# Substitutions in an antibody Fv against UPF0102 protein A3D35_03415

How does an antibody cover a surface where charged and greasy side chains lie side by side? This site on UPF0102 protein A3D35_03415, from the Parcubacteria group, mixes glutamates and lysines with nonpolar patches, so a binder must bury hydrocarbon without stranding charges. All complexes here are modeled, and their binding outcomes are predicted rather than measured.

Target: MDTRELGNLGEKLACEYLVEKGFNILGKNYTVPTGRQGIIWGEIDIIAKKKFKLFSKNDKIIHFVEVKTILSSLKGGFYPEDRVNYKKQKKLRQLSEIWLKNNRLKENHPYQIDVVGVTMSNNFKDSKIDYFENIVSDV

Starting Fv: VH: QVQLVQSGAEVKKPGASVKVSCKAFGYTFTSHSIHWVRQAPGQGLEWVGWIIPSLGYTRYAQKFQGRVTMTRDTSISTAYMELSRLRSDDTAVYYCARGQGRNISVLDSWGQGTMVTVSS VL: DIQMTQSPSSVSASVGDRVTIACQASQYISKSLNWYQQRPGKAPQLLIYAADKLQSGVPSRFSGSGSGTDFTLTINSLQPEDFATYYCQQDLVSPATFGGGTKLEIK

A model of the two together, with the target as the first chain:
């Protein structure tokens, strides 16, 4: 099993889930290079914003989404959301702020970091999506 | 060098099933998705569904759910689409097409098409 | 499902003309929009992917633009081989729906 292959499918399913939940997808697989050719400093899996809603004040919030994917046969330990450790959370915050700057948004523009956990059955016929909003304290 | 070669034209009666094959050449079959797209005479393109050959993962347009099955045999680099309980409005050219990557729906190479005619 | 609306449904033009074809998505798809050309009796061929990226081997007279919901295919200086039907397609979510097509005919 190629873990990149599973992750790529998980990202597609996460994207479809977010669209169904009323998000506009602003970007996928946003990369920040190191300046050395072929070397990536970091990546954000999905960048999204909720569609305008009449009674919502927070349709401006940019959601920077990390996608984690696992097979259901991996019992007894792994939860998709558990794989976003402190070091990864810090990097995601830095990447988010780079994206905001590159899209001409103010440094204090509201944003949050979310996790979408994707659990696939072993035969790939069933999936479960767990969405964890705002996993990093204070935007 | 990328080539997708489909099985020949089929004539079927209503209620029958058809299975179209799509053999891939010139690339690593398991590194690209395979999509099926149909075109009724004089009409536009309609996405039927796709398969990720390495995983066997499939997704179908809702309209075909329950009537279509997509499979593959990675040992001979061949994808298949089977459509059951055929109706006259299933008359179309059925194309297989290759995605740019494993789970990408940008269709960068197409088979020649297979005409399926459903008539009484 | 995301609906894709193309306009016009047909257009008549002469060799050397510039033609624009519009495609509109029923919801935001960022740049997940592709363009295909289909000559009579042939399979479709990819022209442009990711809204504005030219597929290898496609002449530079073809260009694409747009993001979000509104997209345009432009053909500069039409050639005889460009008389065909053109389809847009979104690839953000399944089903990867196509527009209804635009038939480009010689005047």
């Amino acid at each position: 099993m190629d873990t990149r292959e599973l992750g790529n499918l998980g990202e597609k399913l996460a994207c479809e889930y977010l669209v169904e939940k009323g998000f506009n997808i602003l970007g996928k697989n946003y990369t920040v290079p190191t300046g050395r050719q072929g070397i990536i400093w970091g990546e954000i899996d999905i960048i999204a914003k909720k569609k305008f809603k009449l009674f919502s004040k927070n349709d401006k919030i940019i959601h920077f989404v990390e996608v984690k994917t696992i097979l259901s046969s991996l019992k007894g330990g792994f939860y998709p959301e558990d794989r976003v450790n402190y070091k990864k959370q810090k990097k995601l915050r830095q990447l988010s702020e780079i994206w905001l700057k590159n899209n001409r948004l103010k440094e204090n523009h509201p944003y949050q970091i979310d996790v979408v956990g994707v659990t696939m059955s072993n035969n790939f016929k069933d999936s479960k999506i767990d969405y964890f909003e705002n996993i990093v304290s204070d935007v | 060098q990328v080539q997708l070669v489909q099985s020949g034209a089929e004539v079927k009666k209503p209620g029958a099933s058809v299975k179209v094959s799509c053999k891939a050449f010139g690339y690593t079959f398991t590194s690209h998705s395979i999509h099926w797209v149909r075109q009724a005479p004089g009409q536009g393109l309609e996405w039927v569904g796709w398969i990720i050959p390495s995983l066997g993962y499939t997704r179908y347009a809702q309209k075909f759910q329950g009537r279509v099955t997509m499979t593959r045999d990675t040992s001979i680099s061949t994808a298949y689409m089977e459509l059951s309980r055929l109706r006259s409005d299933d008359t179309a050219v059925y194309y297989c097409a290759r995605g740019q990557g494993r789970n990408i729906s940008v269709l960068d190479s197409w088979g020649q098409g297979t005409m399926v005619t459903v008539s009484s | 499902d995301i609906q894709m609306t193309q306009s016009p449904s047909s257009v008549s033009a002469s060799v050397g003309d510039r033609v624009t074809i519009a495609c509109q998505a029923s919801q935001y798809i960022s740049k997940s929009l592709n363009w295909y050309q289909q000559r009579p009796g042939k399979a479709p061929q990819l022209l442009i992917y990711a809204a504005d990226k030219l597929q290898s081997g496609v002449p530079s007279r073809f260009s694409g633009s747009g993001s979000g919901t509104d997209f345009t295919l432009t053909i500069n200086s039409l050639q005889p081989e460009d008389f065909a039907t053109y389809y847009c397609q979104q690839d953000l979510v399944s089903p990867a729906t196509f527009g209804g097509g635009t038939k480009l005919e010689i005047k």

Binder residues are marked HC (heavy chain) or LC (light chain) and numbered sequentially along each chain; unmarked residues belong to the target. Each design is compared with the baseline, the best design so far.

## Design 1: LC V93→L

LC V93, in CDR-L3, rests against helix residues E16 and V19. What does an extra carbon do?

Prediction: The calculation strongly disfavors it and finds no reliable pose. Leucine's longer reach may crowd the helix.

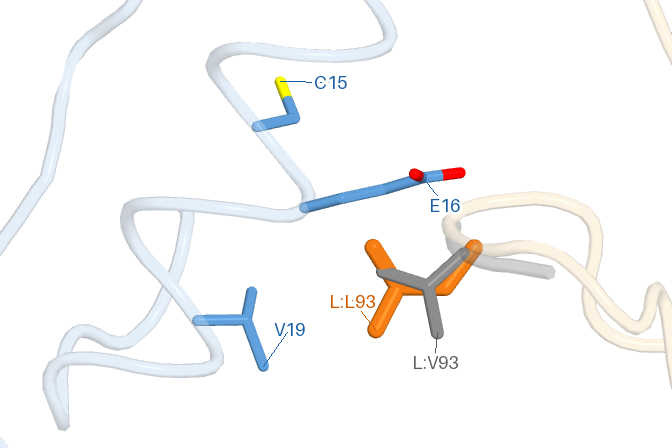
LC V93→L beside C15, E16 and V19, with the old side chain gray, the new one orange and target residues blue. Here and below, any dashes link polar atoms that lie close in one sampled model; only those that persist from model to model count as bonds in the text.

## Design 2: LC L92→V

LC L92 nestles against C15, I25 and K28. How does a shorter side chain fare?

Prediction: This design is expected to be a much weaker binder. Its placement is uncertain, but valine probably cannot span the helix and strand residues that leucine reaches.

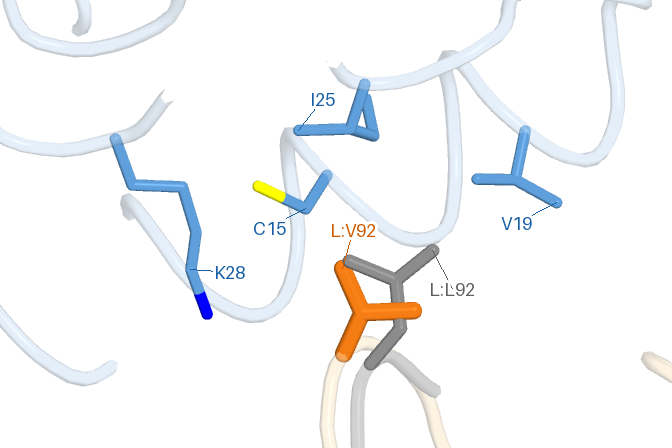
LC L92→V near C15, V19, I25 and K28.

## Design 3: LC Y28→Q and LC V93→R

LC Y28, in CDR-L1, lies against N24, and LC V93 against E16 and V19. What if both become flexible and polar?

Prediction: The predicted effect is strongly negative, with no dependable pose. Lost packing may outweigh any attraction between arginine and E16.

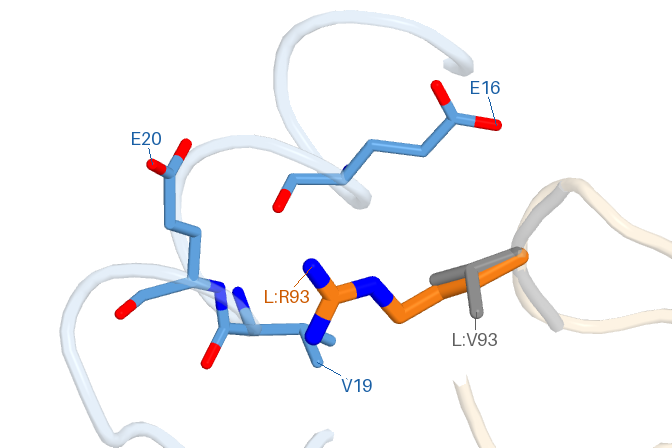
LC V93→R, overlaid on the baseline pose, with E16, V19 and E20.

## Design 4: HC S54→H

HC S54, in CDR-H2, hydrogen-bonds to E5. How does histidine compare?

Prediction: It is far inferior by the score, and no convincing complex emerges. Histidine can also hydrogen-bond, so its bulk is the likelier problem.

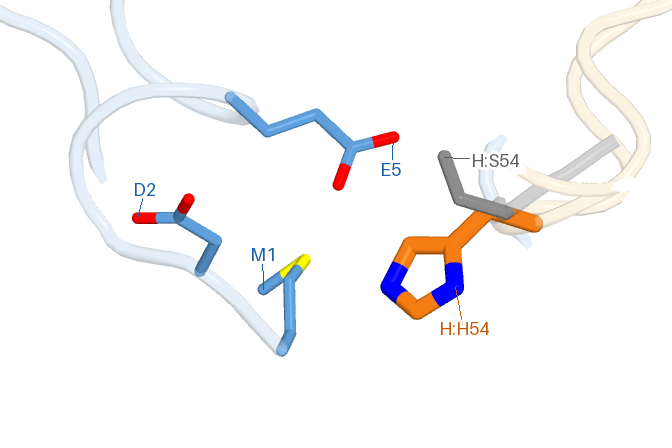
HC S54→H beside M1, D2 and E5.

## Design 5: HC L55→W and LC D91→E

HC L55 contacts E5 and F124, while LC D91 grazes K12. What follows from enlarging both?

Prediction: The pair is computed to be highly unfavorable. The pose is unresolved; crowding is plausible at either position.

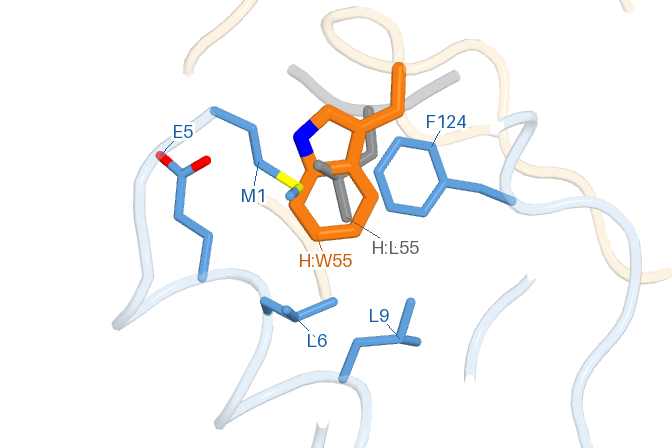
HC L55→W among M1, E5, L6, L9 and F124.

## Design 6: HC L55→F and LC S94→V

HC L55 leans on E5 and F124, and LC S94 hydrogen-bonds to E16 through both backbone and side chain. What does more nonpolar surface bring?

Prediction: A much weaker binder is expected, without a trustworthy pose. Losing the serine hydroxyl may matter, though the phenylalanine could also contribute.

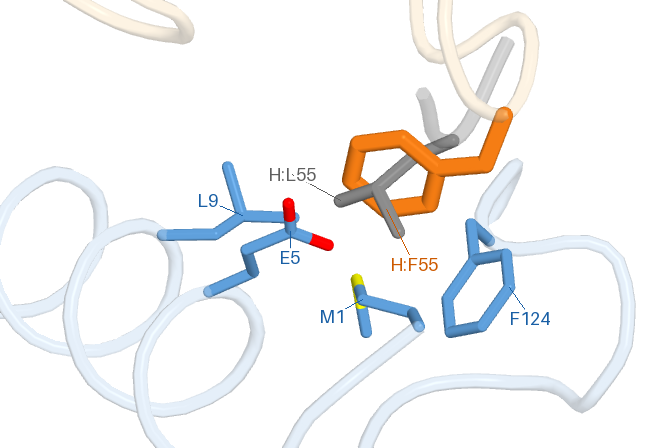
HC L55→F with M1, E5, L9 and F124.

## Design 7: HC Y57→W and LC S94→G

HC Y57 covers the nonpolar patch of L9, M120 and F124, while LC S94 bonds to E16. What happens when one grows and the other shrinks?

Prediction: The design is heavily disfavored by the calculation and has no settled placement. Tryptophan may fit poorly, or glycine may cost a hydrogen bond and loosen the loop.

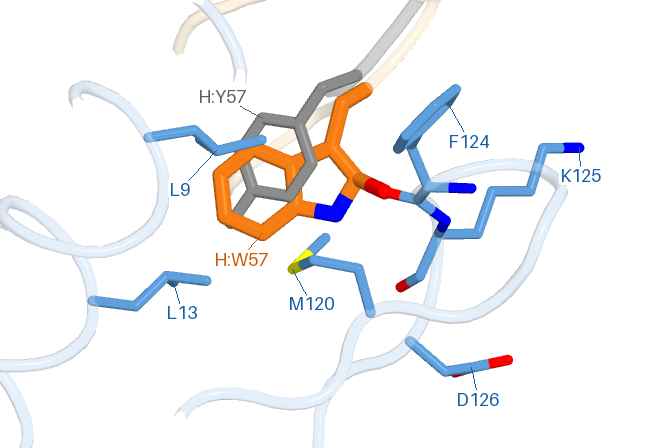
HC Y57→W near L9, L13, M120 and F124.

## Design 8: HC R59→Y and LC V93→I

HC R59 forms a salt bridge with E16, and LC V93 touches E16 and V19. How do an aromatic ring and an added carbon compare?

Prediction: The predicted effect is sharply negative, leaving the pose uncertain. Tyrosine cannot replace the charge, and isoleucine may crowd the helix; their shares cannot be separated.

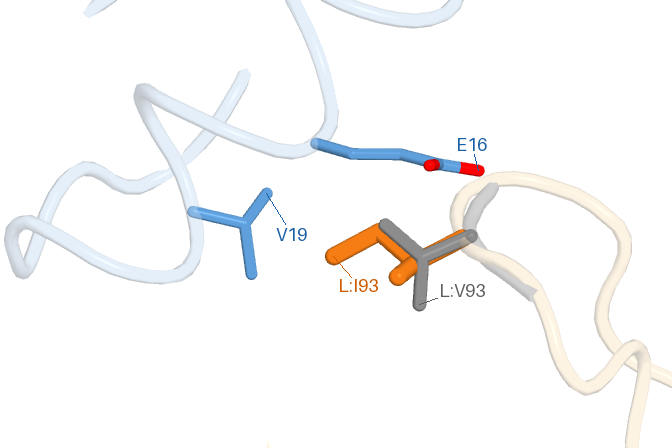
LC V93→I, overlaid on the baseline pose, with E16 and V19.

## Design 9: HC R102→N and LC Y28→F

HC R102, in CDR-H3, forms a salt bridge with D2 and touches E5. LC Y28 meets N24. What comes of removing a charge and a hydroxyl?

Prediction: The calculation favors this design, which becomes the baseline. HC N102 hydrogen-bonds to E5, LC F28 lies across N24, I25 and L26, and HC L55 shifts from E5 to L9. Broader nonpolar packing may help, but neither substitution is tested alone.

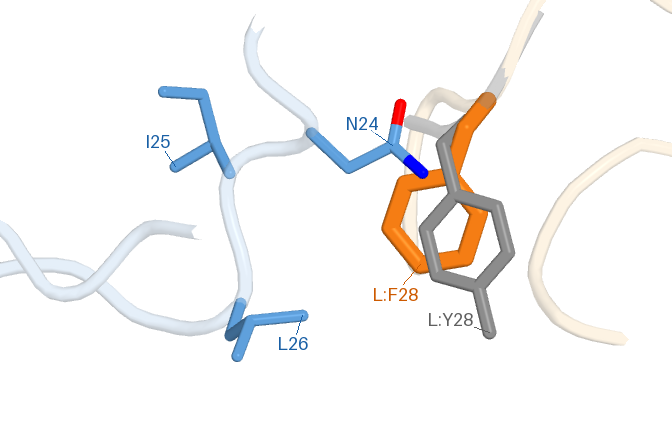
LC Y28→F alongside N24, I25 and L26.

## Design 10: LC S94→D

LC S94 engages E16 with its backbone and hydroxyl. What does a carboxylate do here?

Prediction: It is computed to be very unfavorable. LC D94 keeps the backbone bond and gains a salt bridge with K12, but puts negative charge beside E16. Repulsion and the lost hydroxyl probably outweigh that gain. Elsewhere, HC L55 leaves L9 and HC N103 moves from N8 to K12.

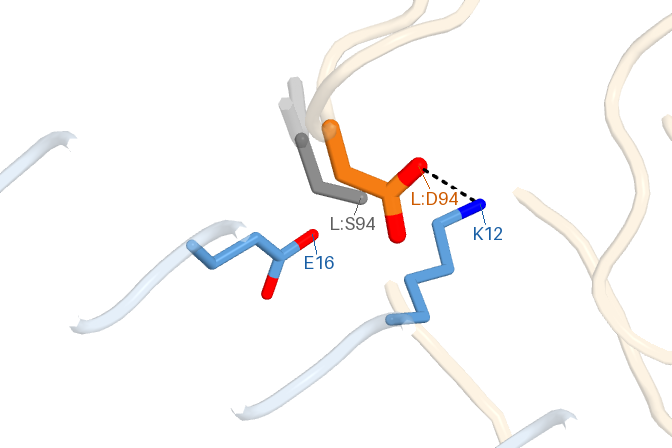
LC S94→D with K12 and E16.

## Design 11: HC L55→K and HC Y57→L

HC L55 now touches M1, L9 and F124, and HC Y57 covers L9, M120 and F124. How does this patch receive lysine and leucine?

Prediction: The design is far inferior by the score and lacks a reliable pose. Adding charge while removing a ring probably suits this greasy surface poorly.

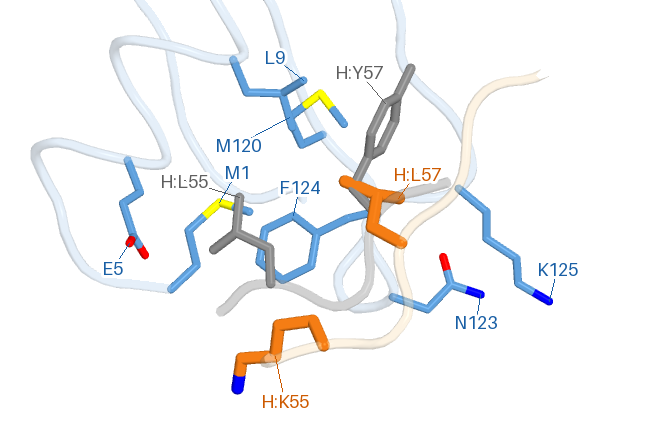
HC L55→K and HC Y57→L near M1, E5, L9, M120 and F124.

## Design 12: HC I52→V and LC D91→T

HC I52 only brushes L9, as LC D91 does K12. Does changing such light contacts matter?

Prediction: The variant is expected to be a far weaker binder, with no clear placement. The baseline's sparse contacts do not explain so large an effect.

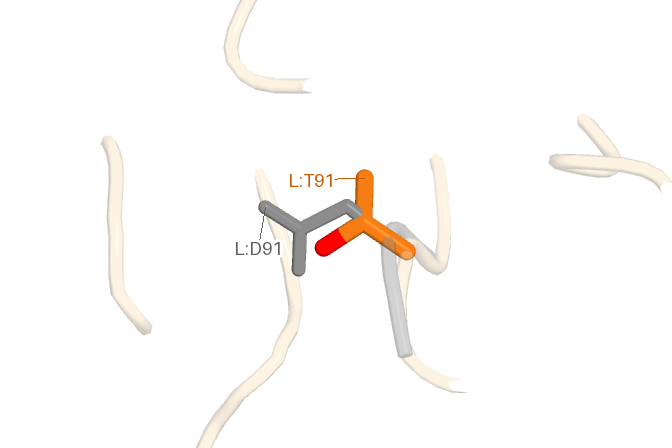
LC D91→T, overlaid on the baseline pose, with no target residue near enough to draw.

## Design 13: HC I52→R, HC Y57→R, LC S30→G and LC V93→L

HC I52 grazes L9, and HC Y57 covers L9, M120 and F124. LC S30 skims I25 and L26, while LC V93 meets E16 and V19. How does the combination fare?

Prediction: The calculation strongly disfavors it and leaves the pose unresolved. LC V93→L was already unfavorable alone, and arginines at the nonpolar patch may add to the cost.

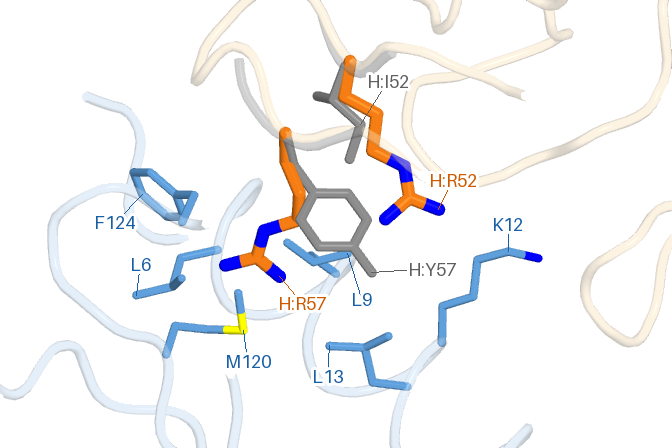
HC I52→R and HC Y57→R, overlaid on the baseline pose, near L9, K12, L13, M120 and F124.

## Design 14: HC L55→M, HC Y57→M, HC N102→H and HC N103→M

Together, HC L55 and HC Y57 cover M1, L9, M120 and F124. HC N102 bonds to E5, and HC N103 touches N8. What does reworking both loops do?

Prediction: The predicted effect is strongly negative. HC M55 and HC M57 keep those partners and add E5, L6 and L13. However, HC H102 merely grazes N8, and HC M103 makes no lasting contact. The CDR-H3 losses or the cost of ordering flexible methionines may outweigh the wider coverage.

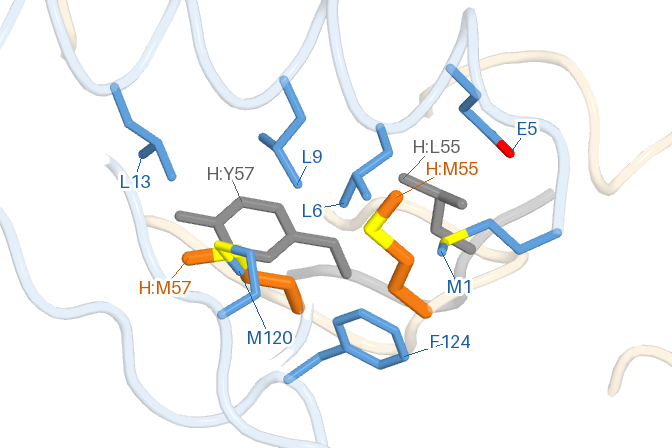
HC L55→M and HC Y57→M among M1, E5, L6, L9, L13, M120 and F124.

## Design 15: HC W50→V

HC W50 touches K12 in the starting model but has no persistent target contact in the baseline. What if it becomes valine?

Prediction: A much weaker binder is expected, and no dependable pose appears. Direct contacts do not explain this; the ring may support neighboring loops.

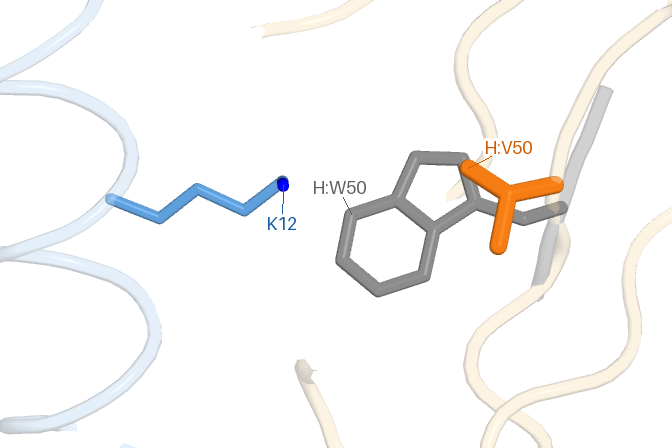
HC W50→V near K12.

## Design 16: HC I104→L

HC I104, in CDR-H3, has no consistent target contact. What does moving its branch point do?

Prediction: The substitution is computed to be favorable and joins the baseline. HC L104 rests on N8, the HC G101 backbone hydrogen-bonds to N8, HC S105 bonds to K12, and HC W50 meets L9. Meanwhile, HC S54 and HC N102 lose their bonds to E5, and HC N103 leaves N8. Leucine seems to let the loop reseat along the helix.

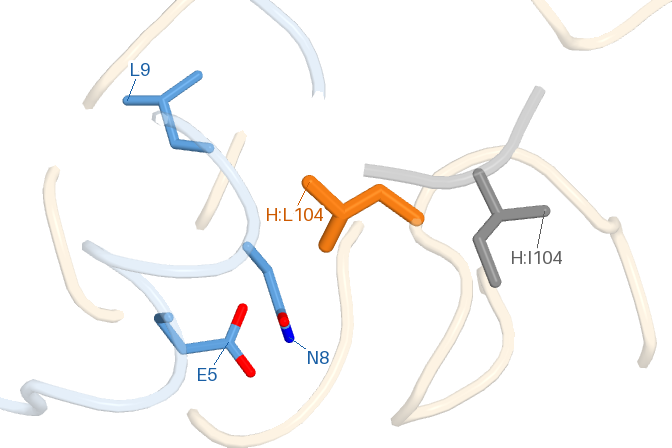
HC I104→L beside E5, N8 and L9.

## Design 17: HC S31→Q, HC N102→R, LC F28→Y and LC A96→V

HC S31, in CDR-H1, skims E5, and HC N102 now only brushes R4. LC F28 covers N24, I25 and L26, while LC A96 has no lasting contact. How do two reversions combine with two new residues?

Prediction: The design is superior by the score, and all four substitutions are kept. HC R102 forms salt bridges with E11 and E43, rather than its original partner D2, and touches N29. LC Y28 keeps the strand contacts, and LC L92 gains V19. HC Q31 only grazes D2, R4 and E5, and LC V96 finds no steady partner. The salt bridges plausibly help, although no substitution is isolated.

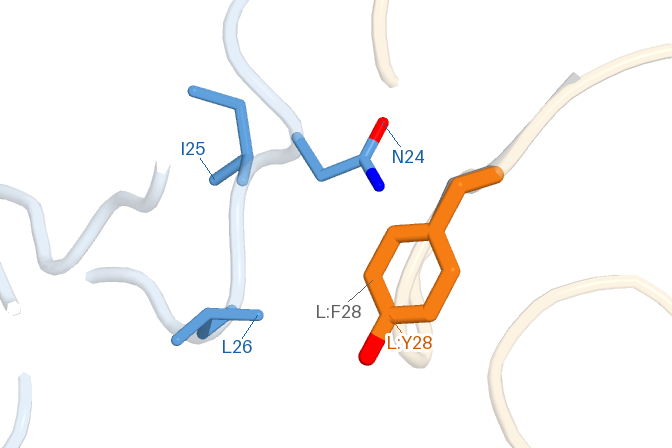
LC F28→Y alongside N24, I25 and L26.

## HC S31→Q, HC I104→L and LC A96→V together

Design 17 is the best overall. It differs from the start by just these three substitutions and is expected to be a much stronger binder, with a confidently modeled interface.

Final Fv: VH: QVQLVQSGAEVKKPGASVKVSCKAFGYTFTQHSIHWVRQAPGQGLEWVGWIIPSLGYTRYAQKFQGRVTMTRDTSISTAYMELSRLRSDDTAVYYCARGQGRNLSVLDSWGQGTMVTVSS VL: DIQMTQSPSSVSASVGDRVTIACQASQYISKSLNWYQQRPGKAPQLLIYAADKLQSGVPSRFSGSGSGTDFTLTINSLQPEDFATYYCQQDLVSPVTFGGGTKLEIK

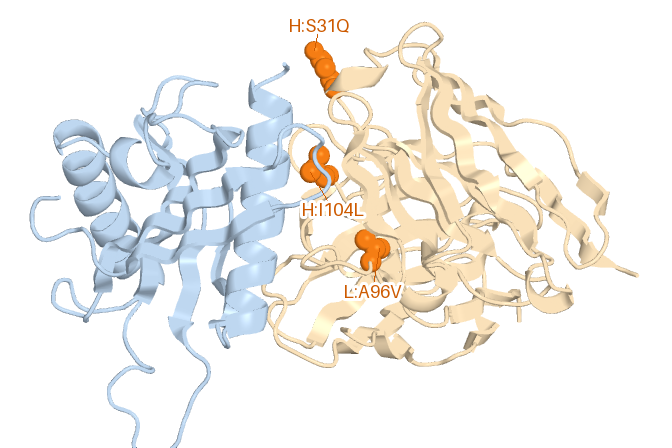
The whole final complex, with the target pale blue, the binder pale orange and side chains that differ from the start as orange spheres.

What does this target want? In CDR-H2, the predictions favor aliphatic and aromatic side chains, HC I52, HC L55 and HC Y57, over the L9, M120 and F124 patch, with bulky HC W50 retained. At E16 they favor a cation and a small neutral hydrogen-bond donor, HC R59 and LC S94.

Along the strand from N24 to L26, the favored model places an aromatic ring at LC 28 and a hydrogen bond from LC S30. Nearby, LC D91 pairs with K28, while LC L92 and LC V93 supply closely sized aliphatic packing. In CDR-H3, leucine at HC 104 is the one substitution favored in isolation. It accompanies hydrogen bonds to N8 and K12 and, in the final model, HC R102 reaching E11 and E43.

The predictions argue against shortening LC L92 or HC W50, enlarging LC V93 or HC S54, and placing an acid beside E16. Charge on the nonpolar patch also looks unfavorable, though that evidence comes only from combined substitutions.